# Walking a Nanobody Across a GyrI-like Domain

The target is a GyrI-like small molecule binding domain-containing protein from Bacillota.

Target sequence, numbered sequentially: MKVEWRKQEKEFYIASKKGALLEIPTYQYLLIAGQGDPNGEGFGQAVQALYSFSYGIKMGLKKRTLPEANDYTVFPLEGIWTTTNARAVTEVLDKNDLQYQIMIRQPDFVTAAYVAEIRQEKSGTPLIDQVQFTTLTDGLAYQMLHIGPYDEEAATFQKMEANLAEQGLKKRLLAGYHHREIYLSDPRRTAPEKMKTTLRLFVESQ

Starting nanobody (the binder), also numbered sequentially: QVQLQESGGGLVQAGGSLRLSCAASGNIDDIISEGWYRQAPGKEREFVAAIFYLGATLYADSVKGRFTISRDNAKNTVYLQMNSLKPEDTAVYYCASLDRGYWGQGTQVTVSS

Predicted starting complex, target first:
Amino acid sequence: MKVEWRKQEKEFYIASKKGALLEIPTYQYLLIAGQGDPNGEGFGQAVQALYSFSYGIKMGLKKRTLPEANDYTVFPLEGIWTTTNARAVTEVLDKNDLQYQIMIRQPDFVTAAYVAEIRQEKSGTPLIDQVQFTTLTDGLAYQMLHIGPYDEEAATFQKMEANLAEQGLKKRLLAGYHHREIYLSDPRRTAPEKMKTTLRLFVESQ
Amino acid sequence: QVQLQESGGGLVQAGGSLRLSCAASGNIDDIISEGWYRQAPGKEREFVAAIFYLGATLYADSVKGRFTISRDNAKNTVYLQMNSLKPEDTAVYYCASLDRGYWGQGTQVTVSS
């Protein structure tokens, strides 16, 4: 059966507008760290590396193994975000202070040995050697669908934080990162007011 | 529903060029990844080129340097510019949404020697 995250894991990826509390399991990712303005060249090159690698894995598995057992839809791009300036997180965002890890989840049947084979095949791709294959566990999380441009996310986060306070929950860092974004729209093709992004806060009991 | 409509196929001499178009319509706001596959008679459908989030691209080795994928965001149209065409490029070319699983009807490209 083909793994279709839009159907089989919808609640993890396509958040409700009202928000929902979820327990997020351990997933494995192709992941690359970066810093600075995501509108810069470095971010675009990292995205290029992740997509080249992820589709290399998908297409190579289809050729080498039982296609029905390993067929899947490539997962959406995700990012976890923080800032180098601890005081700037809530008031004034300088995009040059951003730190991020962007990633594409890999299904459980993708092995480290196979990832290493595809890395060799992609050796000419810029930044490919900086892409890591690793696991992350978000754990208890609260997520909400943001509809609109990325620079309006602060209003959605404020609503999420108010909802957490009402539920006796507080934000938690994941390895120093403040939140996850799951990108459901491409800003180059989707009008800003129609863009969809799942925003996820890592949480714990107060 | 999403509809994908290919156009621009035809008969061309080896060494020539064609540009294929894929216009997307319907509920298209969540499409991120689009691309081209091709199928020659008696062969399996094979990947040609794709364009992803923020314009990231991928090409099959057999077409690198000869084919270019691009997108016109205002028209919701993906293009495949095919240069230096060879007889082995003869196939039905399909536009697809790689992340949504929608396919066009296909357009025939025939490259004569």

Every structure here is modelled, and every verdict on binding is computed from how a structure prediction model rated the interface, not measured.

## 1. Candidate p.Phe52Tyr + p.Tyr53Phe

The first template is the starting design. Both substitutions fall in CDR2 and together swap two neighbouring aromatic residues. The binder's Phe52 packs against the target's Tyr51 and Tyr55. Its neighbour Tyr53 sits among the target's Val47, Tyr51, Leu77, Tyr183, Asp186 and Pro187, and hydrogen-bonds to the target's Tyr150.

The modelled interface deteriorates sharply, so the template stays as it was. Tyr52 still meets the same two tyrosines, and Phe53 the same six residues, but the hydrogen bond to Tyr150 is gone. That loss may contribute, as may the extra hydroxyl at position 52; the pair cannot be separated here.

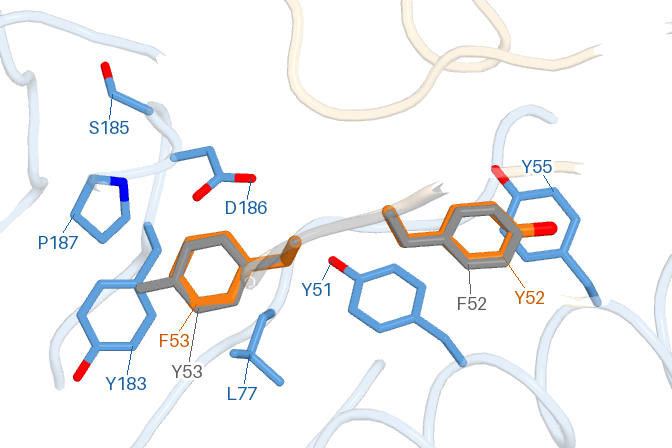
Close-up of p.Phe52Tyr + p.Tyr53Phe, with the old side chains in gray, the new ones in orange and target residues, among them Tyr51, Tyr55 and Pro187, in blue. The close-ups each come from a single predicted structure, whose polar contacts are dashed; the text counts only contacts that most of the models share.

## 2. Candidate p.Leu58Ile + p.Arg100Leu

Leu58, in CDR2, packs on the target's Met59. Arg100, in CDR3, lies against the target's Arg6, one positive charge close to another.

The modelled interaction gets stronger, and both substitutions carry forward into a new template. Ile58 now packs on the target's Tyr51, Ser52 and Tyr55, while Leu100 still covers Arg6 without bringing a charge of its own. Relief of the repulsion between the two arginines is a plausible reason, though the change at position 58 could also contribute.

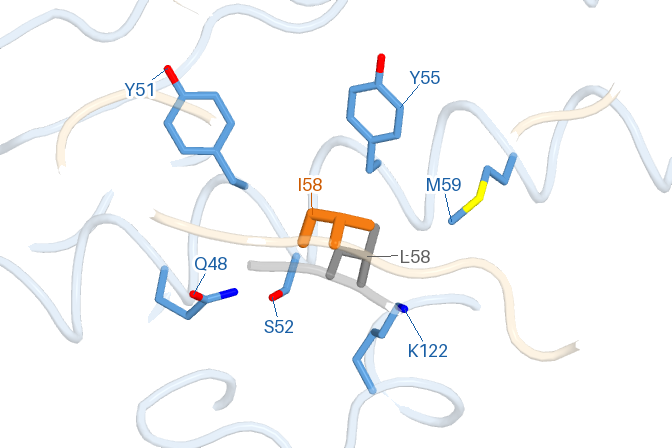
Close-up of p.Leu58Ile, with the target's Tyr51, Ser52, Tyr55 and Met59 among the residues drawn.

## 3. Candidate p.Asp30Trp + p.Ile31Gln

These two substitutions are in CDR1. Asp30 forms a salt bridge with the target's Lys196. Ile31 packs on the target's Arg189 and also hydrogen-bonds to it through the binder's backbone.

The modelled interface deteriorates, and the template is kept. Trp30 does find surface to cover, on the target's Ile14, Leu184 and Lys196, and its backbone hydrogen-bonds to Arg6. Gln31, however, has only slight contact with Arg189. The likely cost is the lost negative charge beside Lys196, which a neutral tryptophan cannot replace, but Gln31 may share the blame.

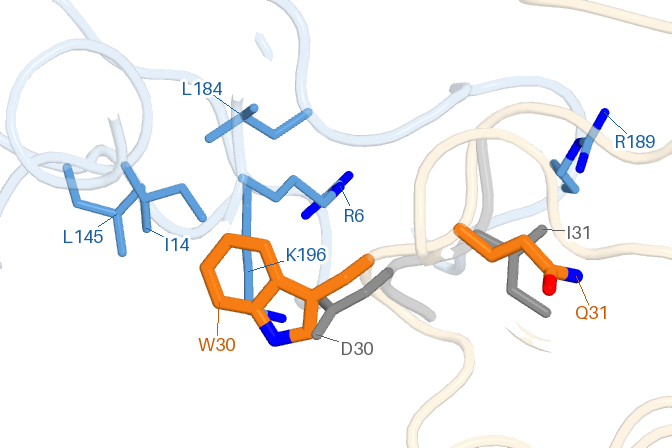
Close-up of p.Asp30Trp + p.Ile31Gln, with the target's Arg6, Leu184, Arg189 and Lys196 among the residues drawn.

## 4. Candidate p.Ile28Ser + p.Tyr53Arg

Ile28, in CDR1, has only marginal contact with the target's Arg189. Tyr53, in CDR2, packs on the target's Tyr51, Leu77, Tyr183, Ser185, Asp186 and Pro187, and hydrogen-bonds to Tyr150.

The modelled interaction gets much weaker, and the template does not change. Arg53 keeps a hydrogen bond to Tyr150 and adds one to the backbone of the target's Ser185, yet it no longer packs on Tyr51. Ser28 gains a backbone hydrogen bond to Arg189. New polar contacts therefore do not rescue the pair, perhaps because a charged, flexible arginine is a poor stand-in for an aromatic ring in a largely greasy setting.

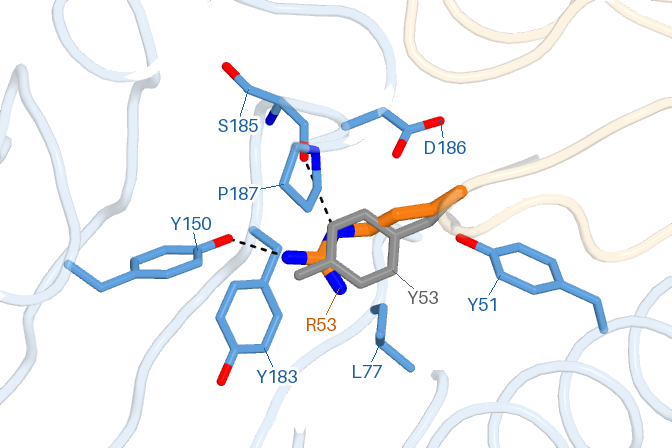
Close-up of p.Tyr53Arg, with the target's Tyr51, Leu77, Tyr150 and Tyr183 among the residues drawn.

## 5. Candidate p.Ile31Val + p.Ile32Leu

Back in CDR1, Ile31 packs on the target's Arg189 and hydrogen-bonds to it through the backbone. Ile32 packs on the target's Leu184.

The modelled interface holds steady, and the template remains in place. Val31 preserves both contacts with Arg189, and Leu32 touches Ser185 as well as Leu184. All four side chains are aliphatic and similar in size, which probably explains why so little changes.

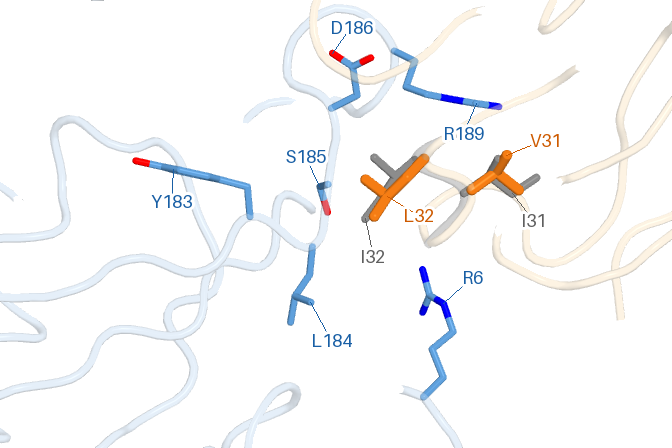
Close-up of p.Ile31Val + p.Ile32Leu, with the target's Leu184, Ser185 and Arg189 among the residues drawn.

## 6. Candidate p.Leu54Ile + p.Thr57Ser

In CDR2, Leu54 packs on the target's Phe43, Pro187 and Arg188, and its backbone hydrogen-bonds to Asp186 and Arg188. Thr57 contributes a backbone hydrogen bond to the target's Gln48.

There is no real change in the modelled interaction, so the template stands. Ile54 keeps every one of those contacts and adds Val47; Ser57 keeps its bond to Gln48. Since that bond comes from the backbone, trimming the side chain would be expected to matter little.

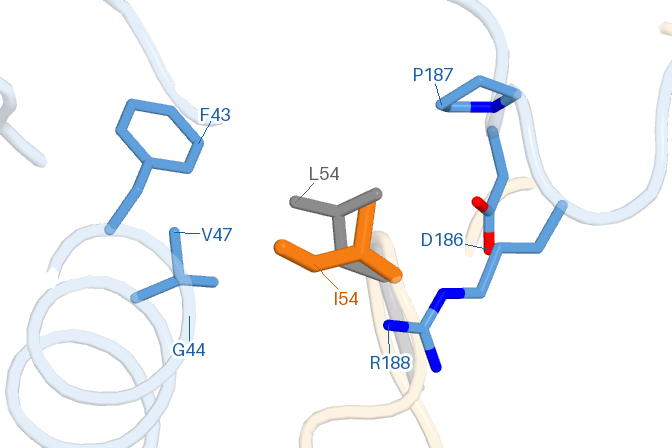
Close-up of p.Leu54Ile, with the target's Phe43, Val47, Pro187 and Arg188 among the residues drawn.

## 7. Candidate p.Tyr53Phe + p.Gly55Leu

Tyr53 has the packing and the Tyr150 hydrogen bond described for candidate 4. Gly55, also in CDR2, just grazes the target's Asp186 and Arg188.

The modelled interface deteriorates badly, and the template is retained. Phe53 keeps the full set of packing contacts but loses the hydrogen bond. Leu55 packs on Arg188. One possible reason is that a greasy side chain suits this charged neighbourhood poorly, but the pair alone does not say which substitution does the harm.

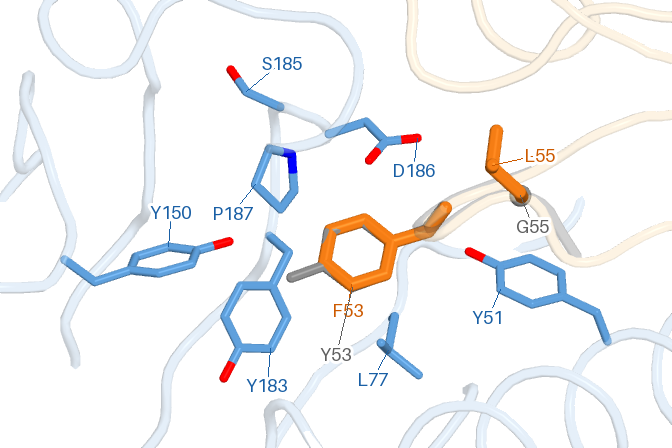
Close-up of p.Tyr53Phe + p.Gly55Leu, with the target's Tyr51, Tyr150, Asp186 and Pro187 among the residues drawn.

## 8. Candidate p.Tyr53Phe + p.Gly55Asp

The same two positions change again, from the same template: Tyr53 with its packing and its hydrogen bond to Tyr150, and Gly55 at the edge of the target's Asp186 and Arg188.

This time the modelled interface improves, and Phe53 and Asp55 both enter the template. Phe53 again packs as the tyrosine did, without the hydrogen bond. Asp55 forms a salt bridge with Arg188, and the binder's Arg71 gains one with Asp186. Because Phe53 is common to candidates 7 and 8, the contrast between them isolates position 55: aspartate is predicted to be far better than leucine there, most likely because its charge complements Arg188.

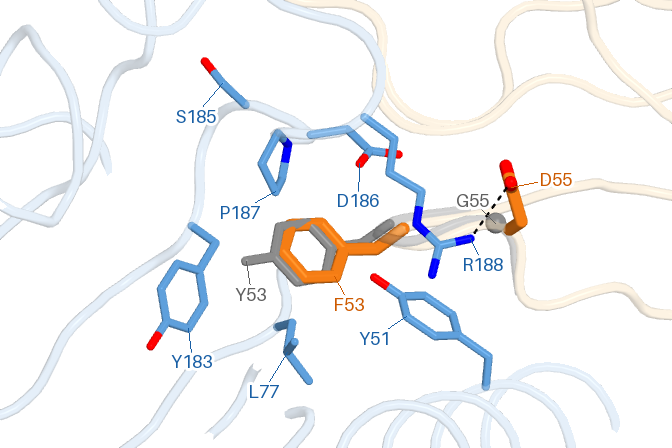
Close-up of p.Tyr53Phe + p.Gly55Asp, with the target's Tyr51, Tyr183, Asp186 and Arg188 among the residues drawn.

## 9. Candidate p.Phe53Tyr + p.Leu100Trp

Phe53 packs on the target's Tyr51, Leu77, Tyr183, Ser185, Asp186 and Pro187. Leu100, in CDR3, packs on the target's Arg6.

The modelled interaction gets weaker, and the template is unchanged. Tyr53 recovers the hydrogen bond to Tyr150 and keeps the packing, and Trp100 still lies on Arg6. Asp55 now comes near the like-charged Asp186, but the contacts offer no clear explanation. The bulk of tryptophan is one suspect.

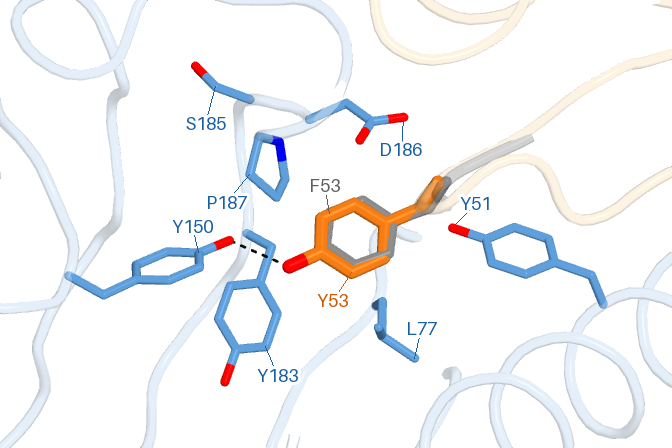
Close-up of p.Phe53Tyr, with the target's Tyr51, Leu77, Tyr150 and Tyr183 among the residues drawn.

## 10. Candidate p.Asp30Glu + p.Asp99Leu

Two acidic residues change. Asp30, in CDR1, forms a salt bridge with the target's Lys196; Asp99, in CDR3, forms one with the target's Arg6.

The modelled interface deteriorates severely, leaving the template as it was. Glu30 pairs with Arg6 instead of Lys196, and Leu99 makes only faint contact with Trp5, Arg6, Thr73 and Val74. Leucine has no charge to offer Arg6, which probably accounts for much of the loss, although the shift at position 30 comes with it.

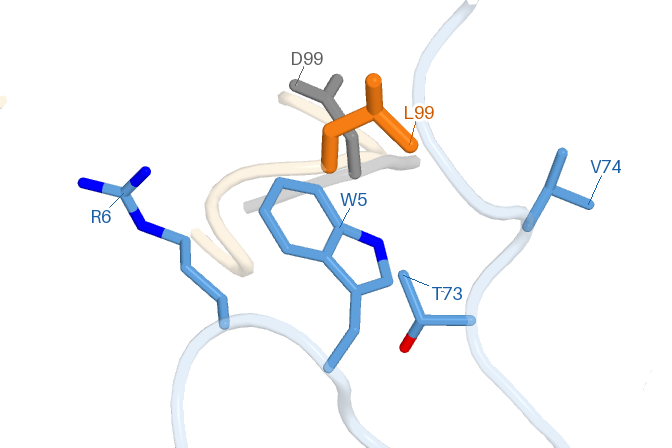
Close-up of p.Asp99Leu, with the target's Trp5, Arg6, Thr73 and Val74 drawn.

## 11. Candidate p.Phe52Leu + p.Phe53Trp

Phe52 packs on the target's Tyr51 and Tyr55, and Phe53 on the six-residue patch listed for candidate 9.

The modelled interaction is essentially unchanged, and the template stays. Leu52 meets the same two tyrosines. Trp53 reaches Phe43 and Val47 while keeping most of the old packing, and hydrogen-bonds to the backbone of the target's Ser185. Apparently the patch accepts a larger aromatic ring, and position 52 does not need one.

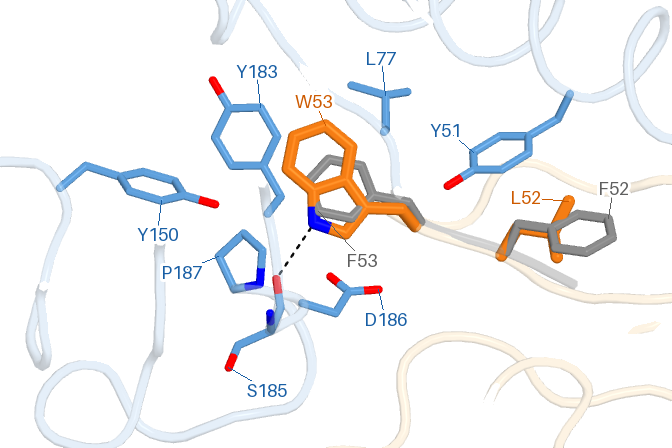
Close-up of p.Phe52Leu + p.Phe53Trp, with the target's Tyr51, Leu77, Tyr183 and Ser185 among the residues drawn.

## 12. Candidate p.Ile28Val + p.Asp99Ile

Ile28 only skims the target's Arg189, while Asp99 forms its salt bridge with the target's Arg6.

The modelled interaction becomes far weaker, and the template is kept. Val28 gains a backbone hydrogen bond to Arg189, and Ile99 packs on Trp5, but the salt bridge disappears. As with Leu99, a neutral side chain in place of the aspartate is the likeliest cause, with the partner substitution not excluded.

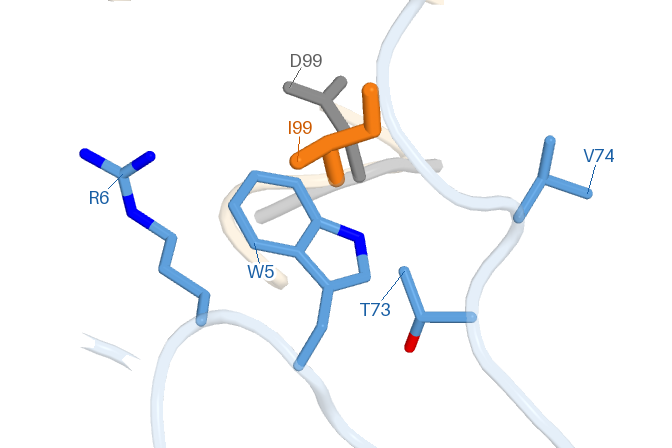
Close-up of p.Asp99Ile, with the target's Trp5, Arg6, Thr73 and Val74 drawn.

## 13. Candidate p.Phe53Asn + p.Leu54Gly

Phe53 covers its patch from Tyr51 to Pro187. Leu54 packs on the target's Phe43, Pro187 and Arg188, with backbone hydrogen bonds to Asp186 and Arg188.

The modelled interface deteriorates greatly; the template survives intact. Asn53 packs only on Asp186, and Gly54 hardly meets Asp186 and Arg188. A small polar residue and one with no side chain probably leave too much hydrophobic surface uncovered.

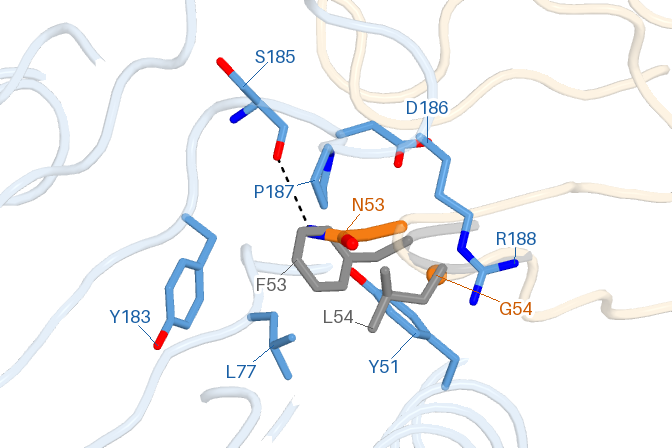
Close-up of p.Phe53Asn + p.Leu54Gly, with the target's Tyr51, Tyr183, Pro187 and Arg188 among the residues drawn.

## 14. Candidate p.Phe52Leu + p.Phe53Tyr

The old residues are again Phe52, against the target's Tyr51 and Tyr55, and Phe53, on its patch.

The modelled interface neither gains nor loses appreciably, so the template holds. Leu52 keeps both tyrosine contacts. Tyr53 regains the hydrogen bond to Tyr150 but no longer packs on Ser185. That hydrogen bond seems to add little overall, perhaps because the aromatic ring supplies most of what matters.

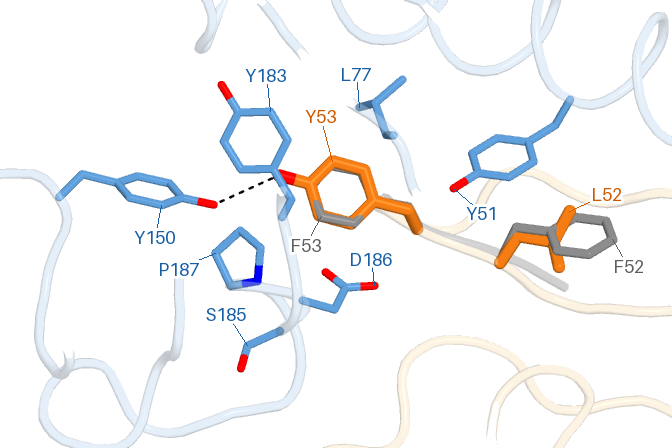
Close-up of p.Phe52Leu + p.Phe53Tyr, with the target's Tyr51, Tyr150, Tyr183 and Asp186 among the residues drawn.

## 15. Candidate p.Asp30Asn + p.Ile31Val

In CDR1, Asp30 forms its salt bridge with the target's Lys196, and Ile31 packs on the target's Arg189.

The modelled interaction weakens, and the template is not replaced. Asn30 stays near Lys196 but makes only loose contact, Val31 has little hold on Arg189, and Asp99 loses its salt bridge with Arg6. Asparagine resembles aspartate in size but lacks its charge, so the missing charge is the probable reason.

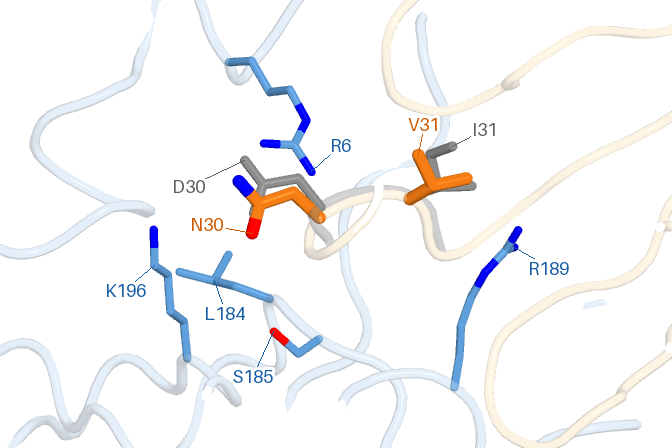
Close-up of p.Asp30Asn + p.Ile31Val, with the target's Arg6, Leu184, Arg189 and Lys196 among the residues drawn.

## 16. Candidate p.Leu54Val + p.Ala56Pro

Leu54 has the contacts given for candidate 13. Ala56, also in CDR2, packs on the target's Gln48 and Tyr51.

The modelled interface deteriorates markedly, and the template persists. Val54 packs on Val47 and Pro187 but gives up Phe43 and Arg188, along with the backbone hydrogen bond to Arg188. Pro56 keeps its contacts and adds Val47. The shorter valine may fill the site less well; whether the rigid proline also hurts cannot be told.

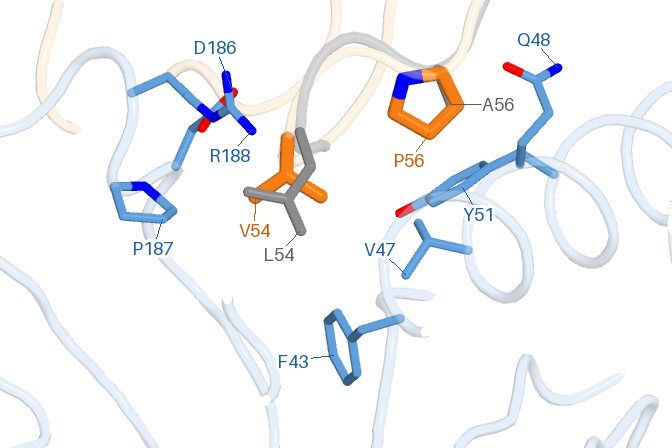
Close-up of p.Leu54Val + p.Ala56Pro, with the target's Phe43, Val47, Gln48 and Arg188 among the residues drawn.

## 17. Candidate p.Phe52Ala + p.Ile58Ala

Both CDR2 residues shrink to alanine. Phe52 packs on the target's Tyr51 and Tyr55; Ile58 packs on Tyr51, Ser52 and Tyr55.

The modelled interface improves, and both alanines join the template. Ala52 retains Tyr51 and Ala58 retains Tyr55. Nearby, the binder's Ala50 now packs on Tyr55 and Ala56 on Val47. Smaller side chains may allow this closer packing, but the contacts do not fully explain the gain.

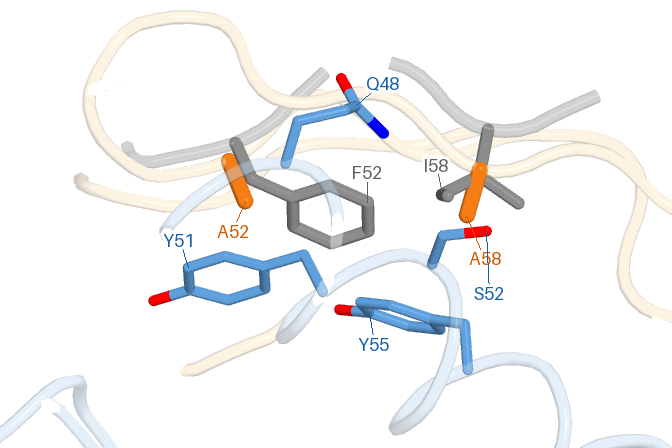
Close-up of p.Phe52Ala + p.Ile58Ala, with the target's Gln48, Tyr51, Ser52 and Tyr55 drawn.

## The best design

Candidate 17 is the overall best, with a modelled interface far stronger than the starting design's. It carries p.Phe52Ala, p.Tyr53Phe, p.Gly55Asp, p.Leu58Ala and p.Arg100Leu.

Final nanobody sequence: QVQLQESGGGLVQAGGSLRLSCAASGNIDDIISEGWYRQAPGKEREFVAAIAFLDATAYADSVKGRFTISRDNAKNTVYLQMNSLKPEDTAVYYCASLDLGYWGQGTQVTVSS

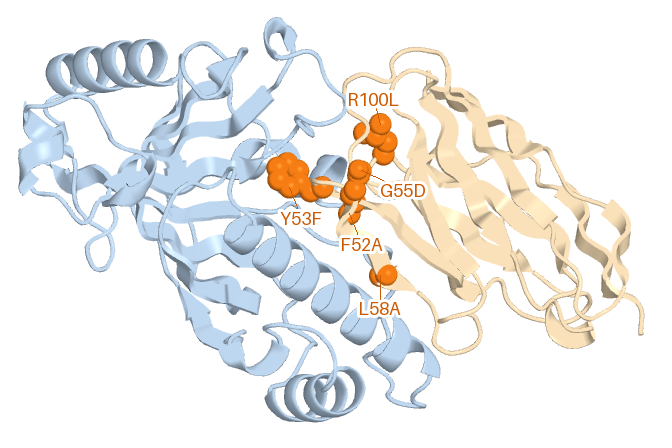
The whole final complex, with the target in pale blue, the binder in pale orange and the side chains that differ from the start as orange spheres.

## What this target wants from a binder

The predictions favor a CDR2 loop that puts an aromatic ring at position 53, against the target's Tyr51, Leu77, Tyr183 and Pro187. Phenylalanine, tyrosine and tryptophan all appear in candidates that hold their ground, whereas arginine and asparagine appear only in much weaker ones. Position 54 favors a leucine or isoleucine; valine and glycine fare badly, though always with a partner substitution. At position 55, aspartate suits the target's Arg188, and leucine is clearly worse.

Around the target's Tyr51 and Tyr55, size is not a virtue in itself. Leucine is tolerated at position 52, and alanines at 52 and 58 together accompany a gain. Tyrosine at 52 appears only in a much weaker pair.

The target's basic residues call for acidic partners. Aspartate at 30 faces Lys196, and tryptophan, asparagine and even glutamate there all accompany losses. Aspartate at 99 sits by Arg6, and both neutral replacements coincide with large losses. At position 100, also beside Arg6, an uncharged leucine looks preferable to arginine, and tryptophan comes with a weaker result. Positions 31 and 32 accept a swap between similar aliphatic residues.

What to avoid, then, is positive charge near Arg6, loss of the aspartates at 30 and 99, and polar or undersized residues at 53 and 54. Most substitutions were tested in pairs, so apart from aspartate over leucine at 55, these are leanings rather than isolated effects.